Side-chain replacements in a nanobody designed against initiation factor IF-1

The target is bacterial translation initiation factor IF-1: MRSPAPVATAAPAETGPRRVNPDAIAVEGKILEALPNAMFTVELENGHKVLGHLGGRMRKNYIRVLPGDRVVVELSPYDLTRGRITFRHR

The starting binder is a 117-residue nanobody: QLQLVESGGGLVQAGGSLRLSCTASGSTEAMGWFRQGPGKEREFVAVIYVSSGSTYYVDSVKGRFTISRDNAKNTLYLQMNSLKSEDTAVYYCAAAVDKVNLRFNYWGKGTRVTVSS

This is the structural model for those sequences.
Amino acid sequence: MRSPAPVATAAPAETGPRRVNPDAIAVEGKILEALPNAMFTVELENGHKVLGHLGGRMRKNYIRVLPGDRVVVELSPYDLTRGRITFRHR
Amino acid sequence: QLQLVESGGGLVQAGGSLRLSCTASGSTEAMGWFRQGPGKEREFVAVIYVSSGSTYYVDSVKGRFTISRDNAKNTLYLQMNSLKSEDTAVYYCAAAVDKVNLRFNYWGKGTRVTVSS
């Protein structure tokens, strides 16, 4: 009896921060303030503040972030004041 | 106008070490290293924020490369240890001078690093 072909399984979801571009600058930060248009002020561990937007996967999964949440931000390597929020820690 | 001059590139065997330097002609808010390998796009390597001293690295070089700066000499360094053939590239020094935007608007001409097997 031949089994049906298996459906490809999703990548594991148990790793810490969501898989990011390996050439990106992934940094830890804390949400300070929500801004218009799903933008956020994020304070990095070094005290610098960056403007972050939710990454597409977070938006598609309706993940919300609130002031005080710990997040991972993928910084723009060409503009260190801007980044993409790719993961929310619990 | 800010000028950045790299030095320290060369030929080195895999597993070896090399130290790059970059002297800036004026004040900076952040400095960094980028690299461009043969047939590849330029990629980020490391950055240092001048006032706080905070550093960040691309994952592929963590534990092997160390960025540092001598503030008195306006000189940025990249200590590269445990070099691999994949580190072969032209290494560029870059600087941001605007405290608000921190964009890398100033670039050196680059210094070539070749890692042989």

The site on the target combines strand residues Ile25, Val27, Leu44, His48 and Leu75 with loop residues Asp23, Asn46 and the stretch from Pro77 to Thr81. It offers hydrophobic side chains to pack against, along with polar groups and loop backbone for hydrogen bonding. All structures and binding effects here are computed, not measured. Numbering runs sequentially along each chain, not by an antibody scheme, and each mutant is made from and compared with the template, the best design so far.

After Tyr49→Glu/Asn101→His in the binder, predicted affinity is reduced. Tyr49 lies against target His48 and Leu80, while Asn101 only grazes target Asp79 and Thr81. The mutant cannot be placed reliably. A carboxylate beside a leucine is a plausible cause, but the two replacements cannot be separated.

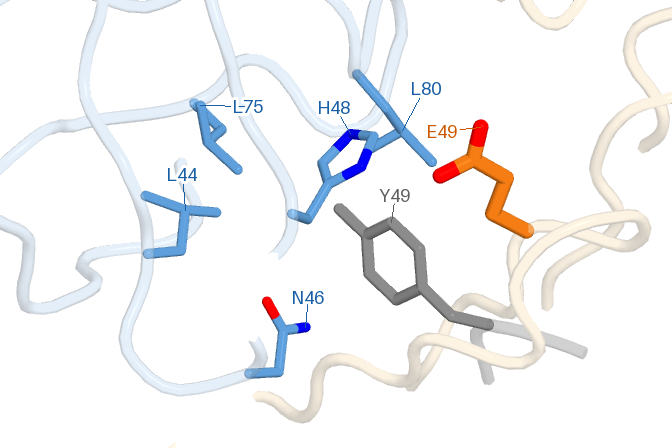
Tyr49→Glu near target His48 and Leu80, with the old side chain gray, the new one orange and target residues blue. Throughout, dashed lines are the polar contacts of just the one model drawn; the text follows the consensus of the predictions, so the two can differ.

Introduced into the binder, Val100→Gln/Phe104→Leu improves the computed affinity, and this mutant becomes the template. Position 100 skims target Thr81 either way. Leu104 keeps the main-chain hydrogen bond to target Tyr78 and packs against that residue, whereas Phe104 leaned on target Leu80. The smaller side chain may fit the loop better, though Gln100 could also contribute.

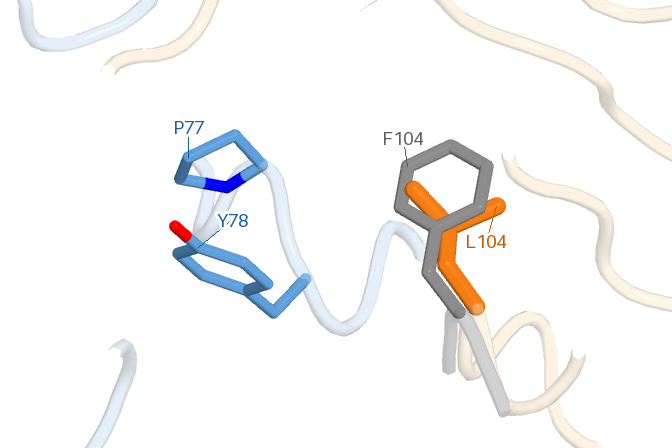
Phe104→Leu beside target Pro77 and Tyr78.

If Ser54→Gly/Leu104→Ile is applied, binding is expected to fall sharply. In the template, Ser54 rests on target Asn46 and Leu104 on target Tyr78, but the mutant has no convincing binding mode. Glycine may loosen its loop, or isoleucine's branch near the backbone may disturb the hydrogen bond at 104.

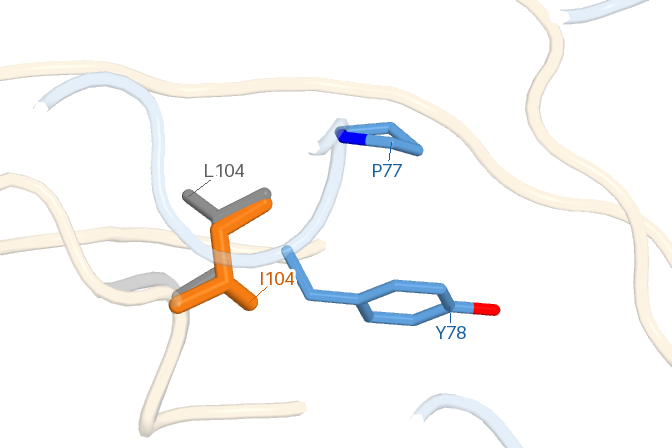
Leu104→Ile overlaid on the template's pose, with target Pro77 and Tyr78.

Following Ala30→Val, the modelled complex shows improved binding, and the replacement is carried forward. Alanine hardly reaches target Leu80, whereas valine packs against it, and the pose shifts. The added methyl groups probably help bury that hydrophobic side chain.

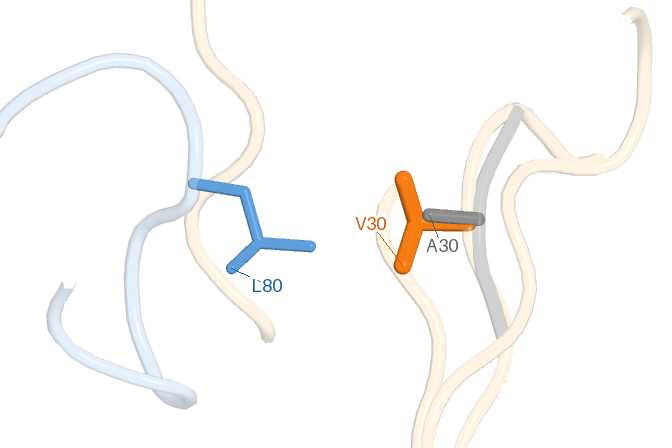
Ala30→Val beside target Leu80.

Arg103→Lys/Leu104→Phe greatly weakens predicted binding. The template's Arg103 and Leu104 lie against target Asp79 and Tyr78, respectively, and the mutant finds no dependable pose. Lysine keeps the charge but lacks the flat guanidinium group. Since the starting design docks with Phe104, that ring is not inherently incompatible with the site.

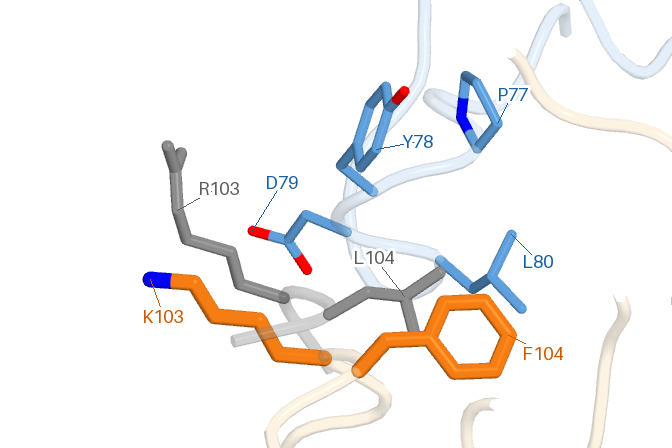
Arg103→Lys/Leu104→Phe along target Pro77 to Leu80.

Computed affinity after Tyr56→Ser is much reduced. The tyrosine covers target Ile25 and Val27 and hydrogen-bonds to target Asn46, while serine bonds instead to the backbone of target Ala26. The binder shifts, moving its Phe34 from target Tyr78 to Asp23 and Ile25, and its Phe44 and Val47 lose target Pro77 and Leu80. The ring at 56 seems to help seat the whole interface.

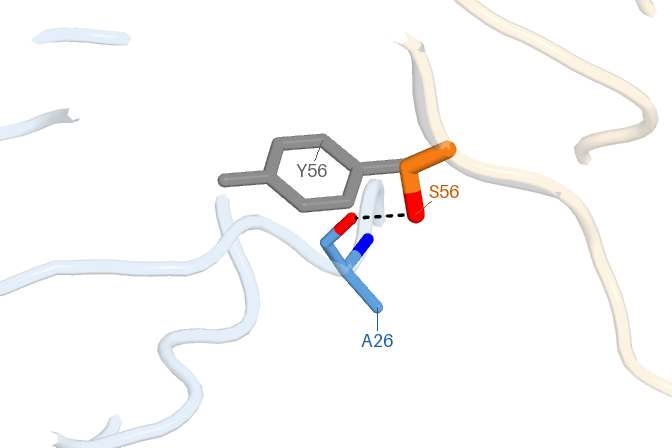
Tyr56→Ser with target Ala26.

Ser51→Ala/Thr55→Pro gives an improved predicted affinity, and both replacements enter the template. Ser51 only brushes target His48, and neither new residue makes a lasting contact, so the effect looks indirect, perhaps through proline stiffening the loop. In the shifted pose, binder Tyr56 reaches target Leu75. Binder Leu102 trades its main-chain bond with target Leu80 and its packing on Thr81 for a backbone hydrogen bond to Thr81.

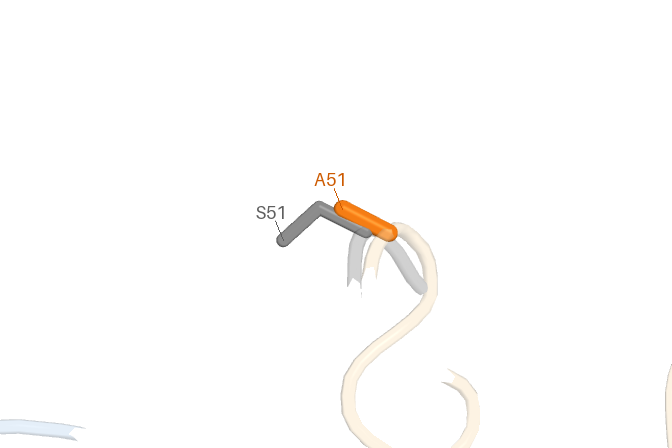
Ser51→Ala, with no target residue near enough to draw.

If Arg103→Lys/Leu104→Phe is applied to this newer template, modelled binding again drops steeply. The same contacts with target Asp79 and Tyr78 are at stake, and again no reliable pose emerges. The changes at binder positions 51 and 55 do not rescue the pair.

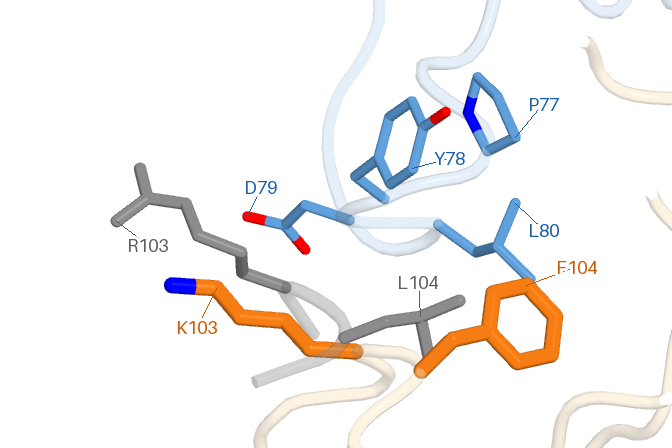
Arg103→Lys/Leu104→Phe beside target Tyr78, Asp79 and Leu80.

Following Tyr49→Thr, the complex shows severely impaired binding in the prediction. Tyrosine spans target His48 and Leu80, but threonine scarcely reaches the leucine, and binder Ser52 loses its hydrogen bond to the histidine. This single replacement suggests that the reach and broad face of the ring matter.

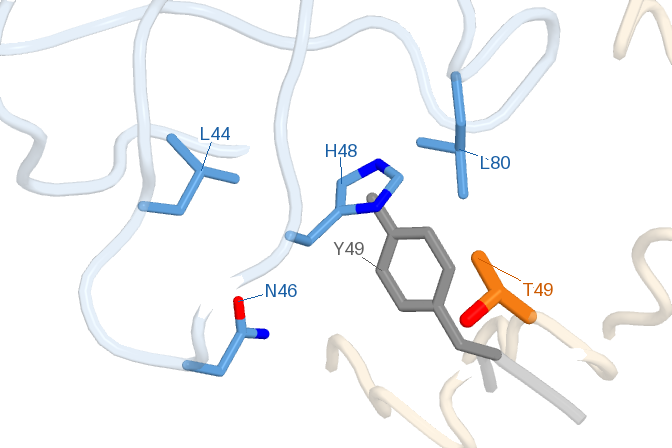
Tyr49→Thr among target Leu44, Asn46, His48 and Leu80.

Tyr106→Gln is predicted to weaken binding greatly, although neither side chain has a stable contact with the target. Binder Tyr56 loses target Leu75, while binder Arg103 gains a salt bridge to target Asp79. These changes do not readily explain so large a loss. Tyr106 may support the binder's own loop.

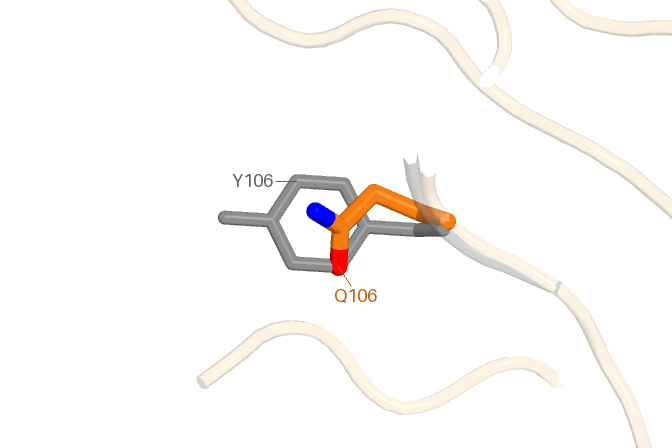
Tyr106→Gln, with no target residue within drawing range.

After Ser54→Met/Tyr56→Trp, expected affinity is far lower. Both template residues engage target Asn46, and Tyr56 also covers target Ile25, Val27 and Leu75. The mutant has no trustworthy placement. Both newcomers are bulkier, so crowding is plausible, but it cannot be pinned on either.

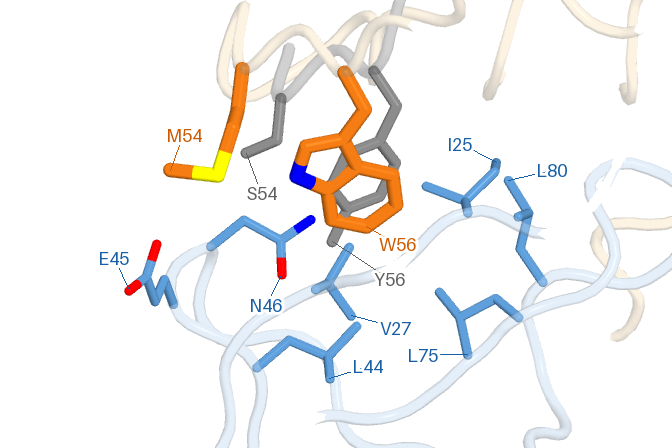
Ser54→Met/Tyr56→Trp facing target Ile25, Val27, Asn46 and Leu75.

Restoring two starting residues with Pro55→Thr/Gln100→Val gives a badly compromised computed affinity. Position 55 stays off the target, and position 100 still just skims target Thr81. Yet binder Phe44 and Leu102 lose backbone hydrogen bonds to target Asp23 and Thr81, respectively, although Leu102 regains packing on the threonine. At least one of Pro55 and Gln100 therefore seems to matter, perhaps by shaping a loop.

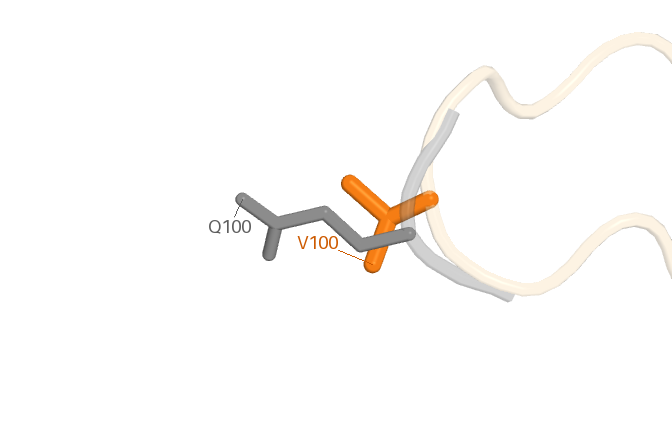
Gln100→Val, with no target residue close enough to show.

If Tyr49→Gln/Leu102→Ser is applied, binding is predicted to go down sharply. Gln49 preserves the packing on target His48 and Leu80 and adds a hydrogen bond to target Asn46, from which binder Ser54 withdraws. Ser102 only grazes the target loop, giving up leucine's packing on Leu80 and backbone bond to Thr81. The contacts point toward position 102, but losing the ring at 49 may cost as well.

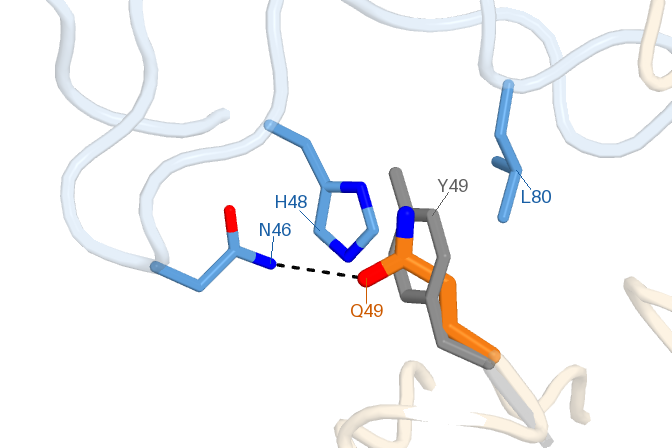
Tyr49→Gln with target Asn46, His48 and Leu80.

Following Tyr49→Ser/Ser52→Leu, modelled binding is heavily impaired. Ser49 retains only a glancing contact with target Leu80, and Leu52 packs there in place of serine's hydrogen bond to target His48. The pose shifts so that binder Ala51 meets target Asn46 and His48, while binder Ser54 and Tyr56 lose their hold on Asn46. The new contacts apparently do not repay the lost ones.

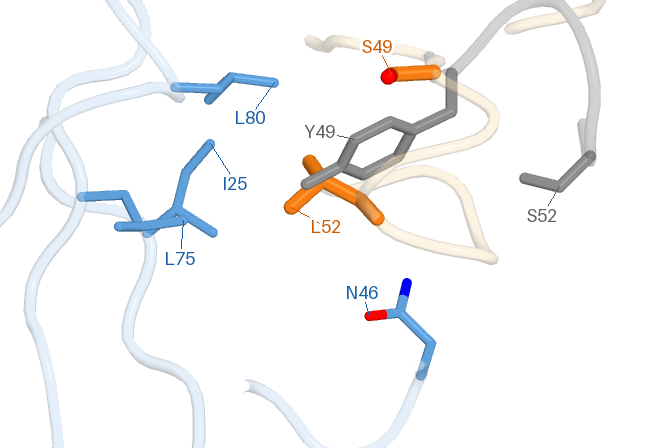
Tyr49→Ser/Ser52→Leu near target Ile25, Asn46, Leu75 and Leu80.

Tyr56→Asn greatly weakens computed binding. Asparagine still touches target Ile25 but gives up Val27, Leu75 and the hydrogen bond to Asn46. Binder Leu102 recovers its main-chain bond with target Leu80, which does not compensate. Like serine, asparagine seems too short and polar for this hydrophobic patch.

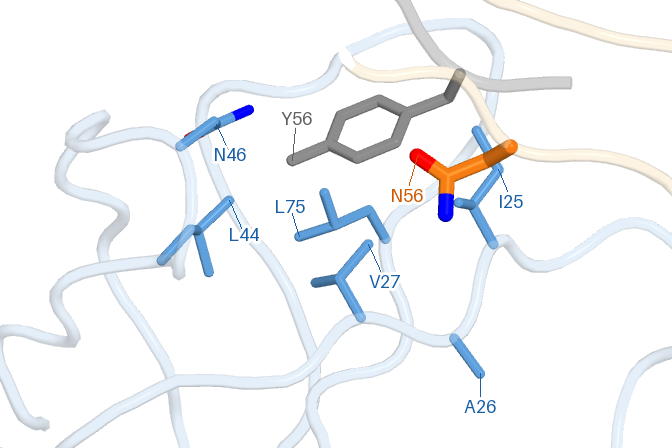
Tyr56→Asn facing target Ile25, Val27, Asn46 and Leu75.

Predicted affinity after Val47→Tyr/Tyr49→Asp is much reduced. Both original side chains press on target Leu80, with Tyr49 also against target His48, and the mutant settles into no clear pose. Extra bulk at 47, a charge beside the leucine, or both could be responsible.

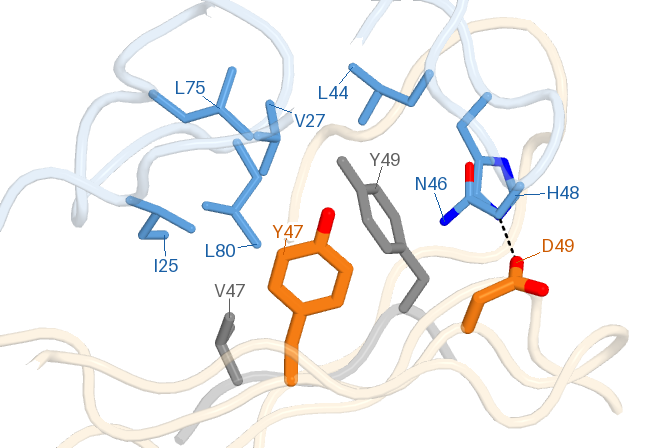
Val47→Tyr/Tyr49→Asp near target His48, Leu75 and Leu80.

Introduced alone, Ser54→His gives a predicted affinity that is roughly conserved, and the template keeps serine. Either side chain rests on target Asn46. There appears to be room for an imidazole here, but it finds no additional partner.

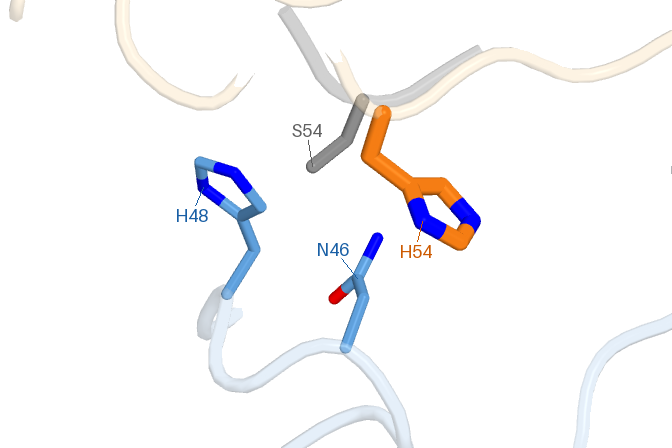
Ser54→His beside target Asn46 and His48.

If Tyr56→Leu/Asn101→Arg is applied, expected binding goes down. Leu56 lies on target Val27, Leu44, Glu45 and Asn46, without tyrosine's hydrogen bond or its contacts with Ile25 and Leu75. Arg101 merely brushes target Asp79. As the pose shifts, binder Arg42 forms a salt bridge with target Asp23, binder Phe44 leaves that aspartate, and binder Phe34 leaves target Tyr78. Hydrophobicity alone may not suffice at 56, though Arg101 could share the blame.

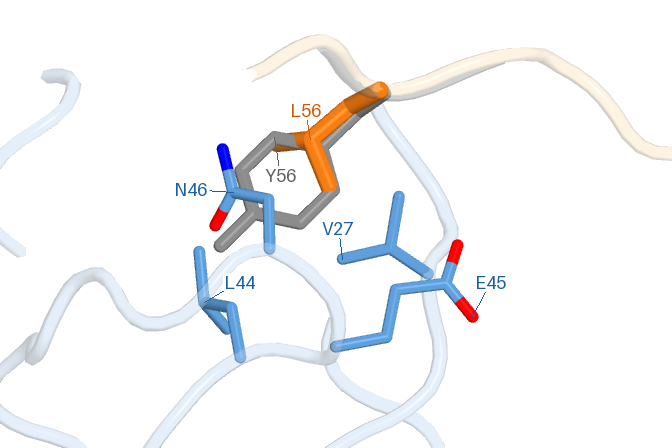
Tyr56→Leu with target Val27, Leu44, Glu45 and Asn46.

Following Val47→Trp/Leu104→Ile, the complex shows far poorer computed binding. Val47 sits against target Leu80 and Leu104 against target Tyr78, whereas the mutant cannot be positioned with confidence. Large rings at 47 and isoleucine at 104 each recur in such mutants, but neither is tested alone.

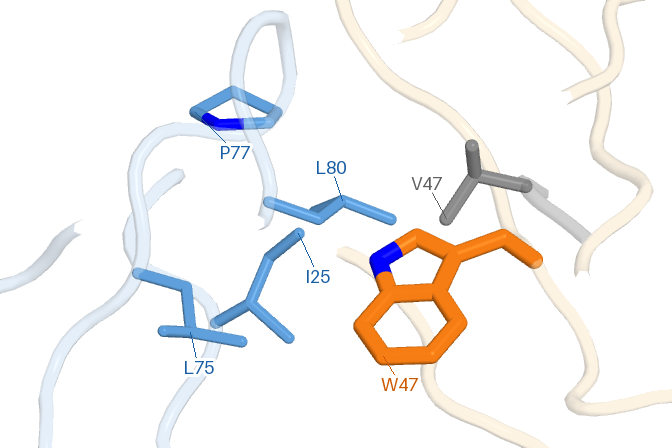
Val47→Trp among target Ile25, Leu75, Pro77 and Leu80.

The best design overall carries Ala30→Val/Ser51→Ala/Thr55→Pro/Val100→Gln/Phe104→Leu. It is predicted to bind far better than the starting nanobody, with moderate confidence in the modelled interface. Its sequence is: QLQLVESGGGLVQAGGSLRLSCTASGSTEVMGWFRQGPGKEREFVAVIYVASGSPYYVDSVKGRFTISRDNAKNTLYLQMNSLKSEDTAVYYCAAAVDKQNLRLNYWGKGTRVTVSS

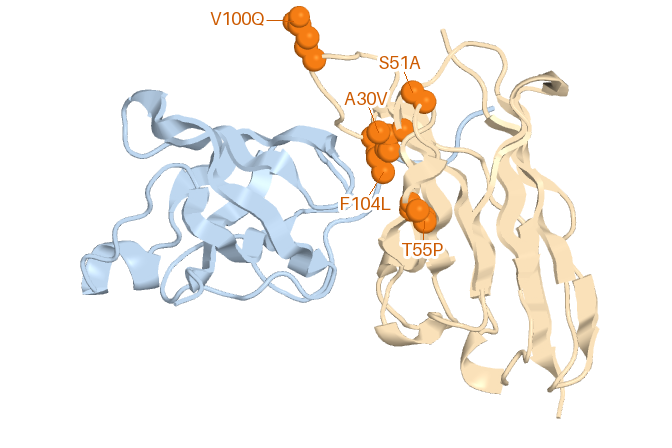
The whole final complex, with the target pale blue, the binder pale orange and side chains that differ from the start as orange spheres.

The predictions favor a binder that surrounds target Leu80 with hydrophobic side chains, here Val30, Val47, Tyr49 and Leu102. Single replacements give the clearest support to valine over alanine at 30 and to two tyrosines. Tyr49 bridges target His48 and Leu80, while Tyr56 covers target Ile25, Val27 and Leu75 and hydrogen-bonds to Asn46. Nearby, the small polar Ser52 bonds to target His48, and binder position 54 accepts serine or histidine.

Along the target's Pro77 to Thr81 loop, the favored arrangement combines aromatic packing from binder Phe34, Phe44 and Trp107 with backbone hydrogen bonds from Leu102 and Leu104, and sets Arg103 against target Asp79. The predictions also favor keeping binder Tyr106 and the Pro55 and Gln100 pair, despite their having little or no direct contact. They argue against short polar side chains at 49 and 56. On the weaker evidence of paired replacements, they also discourage acids at 49, large rings at 47, serine at 102, isoleucine at 104, and Lys103 together with Phe104.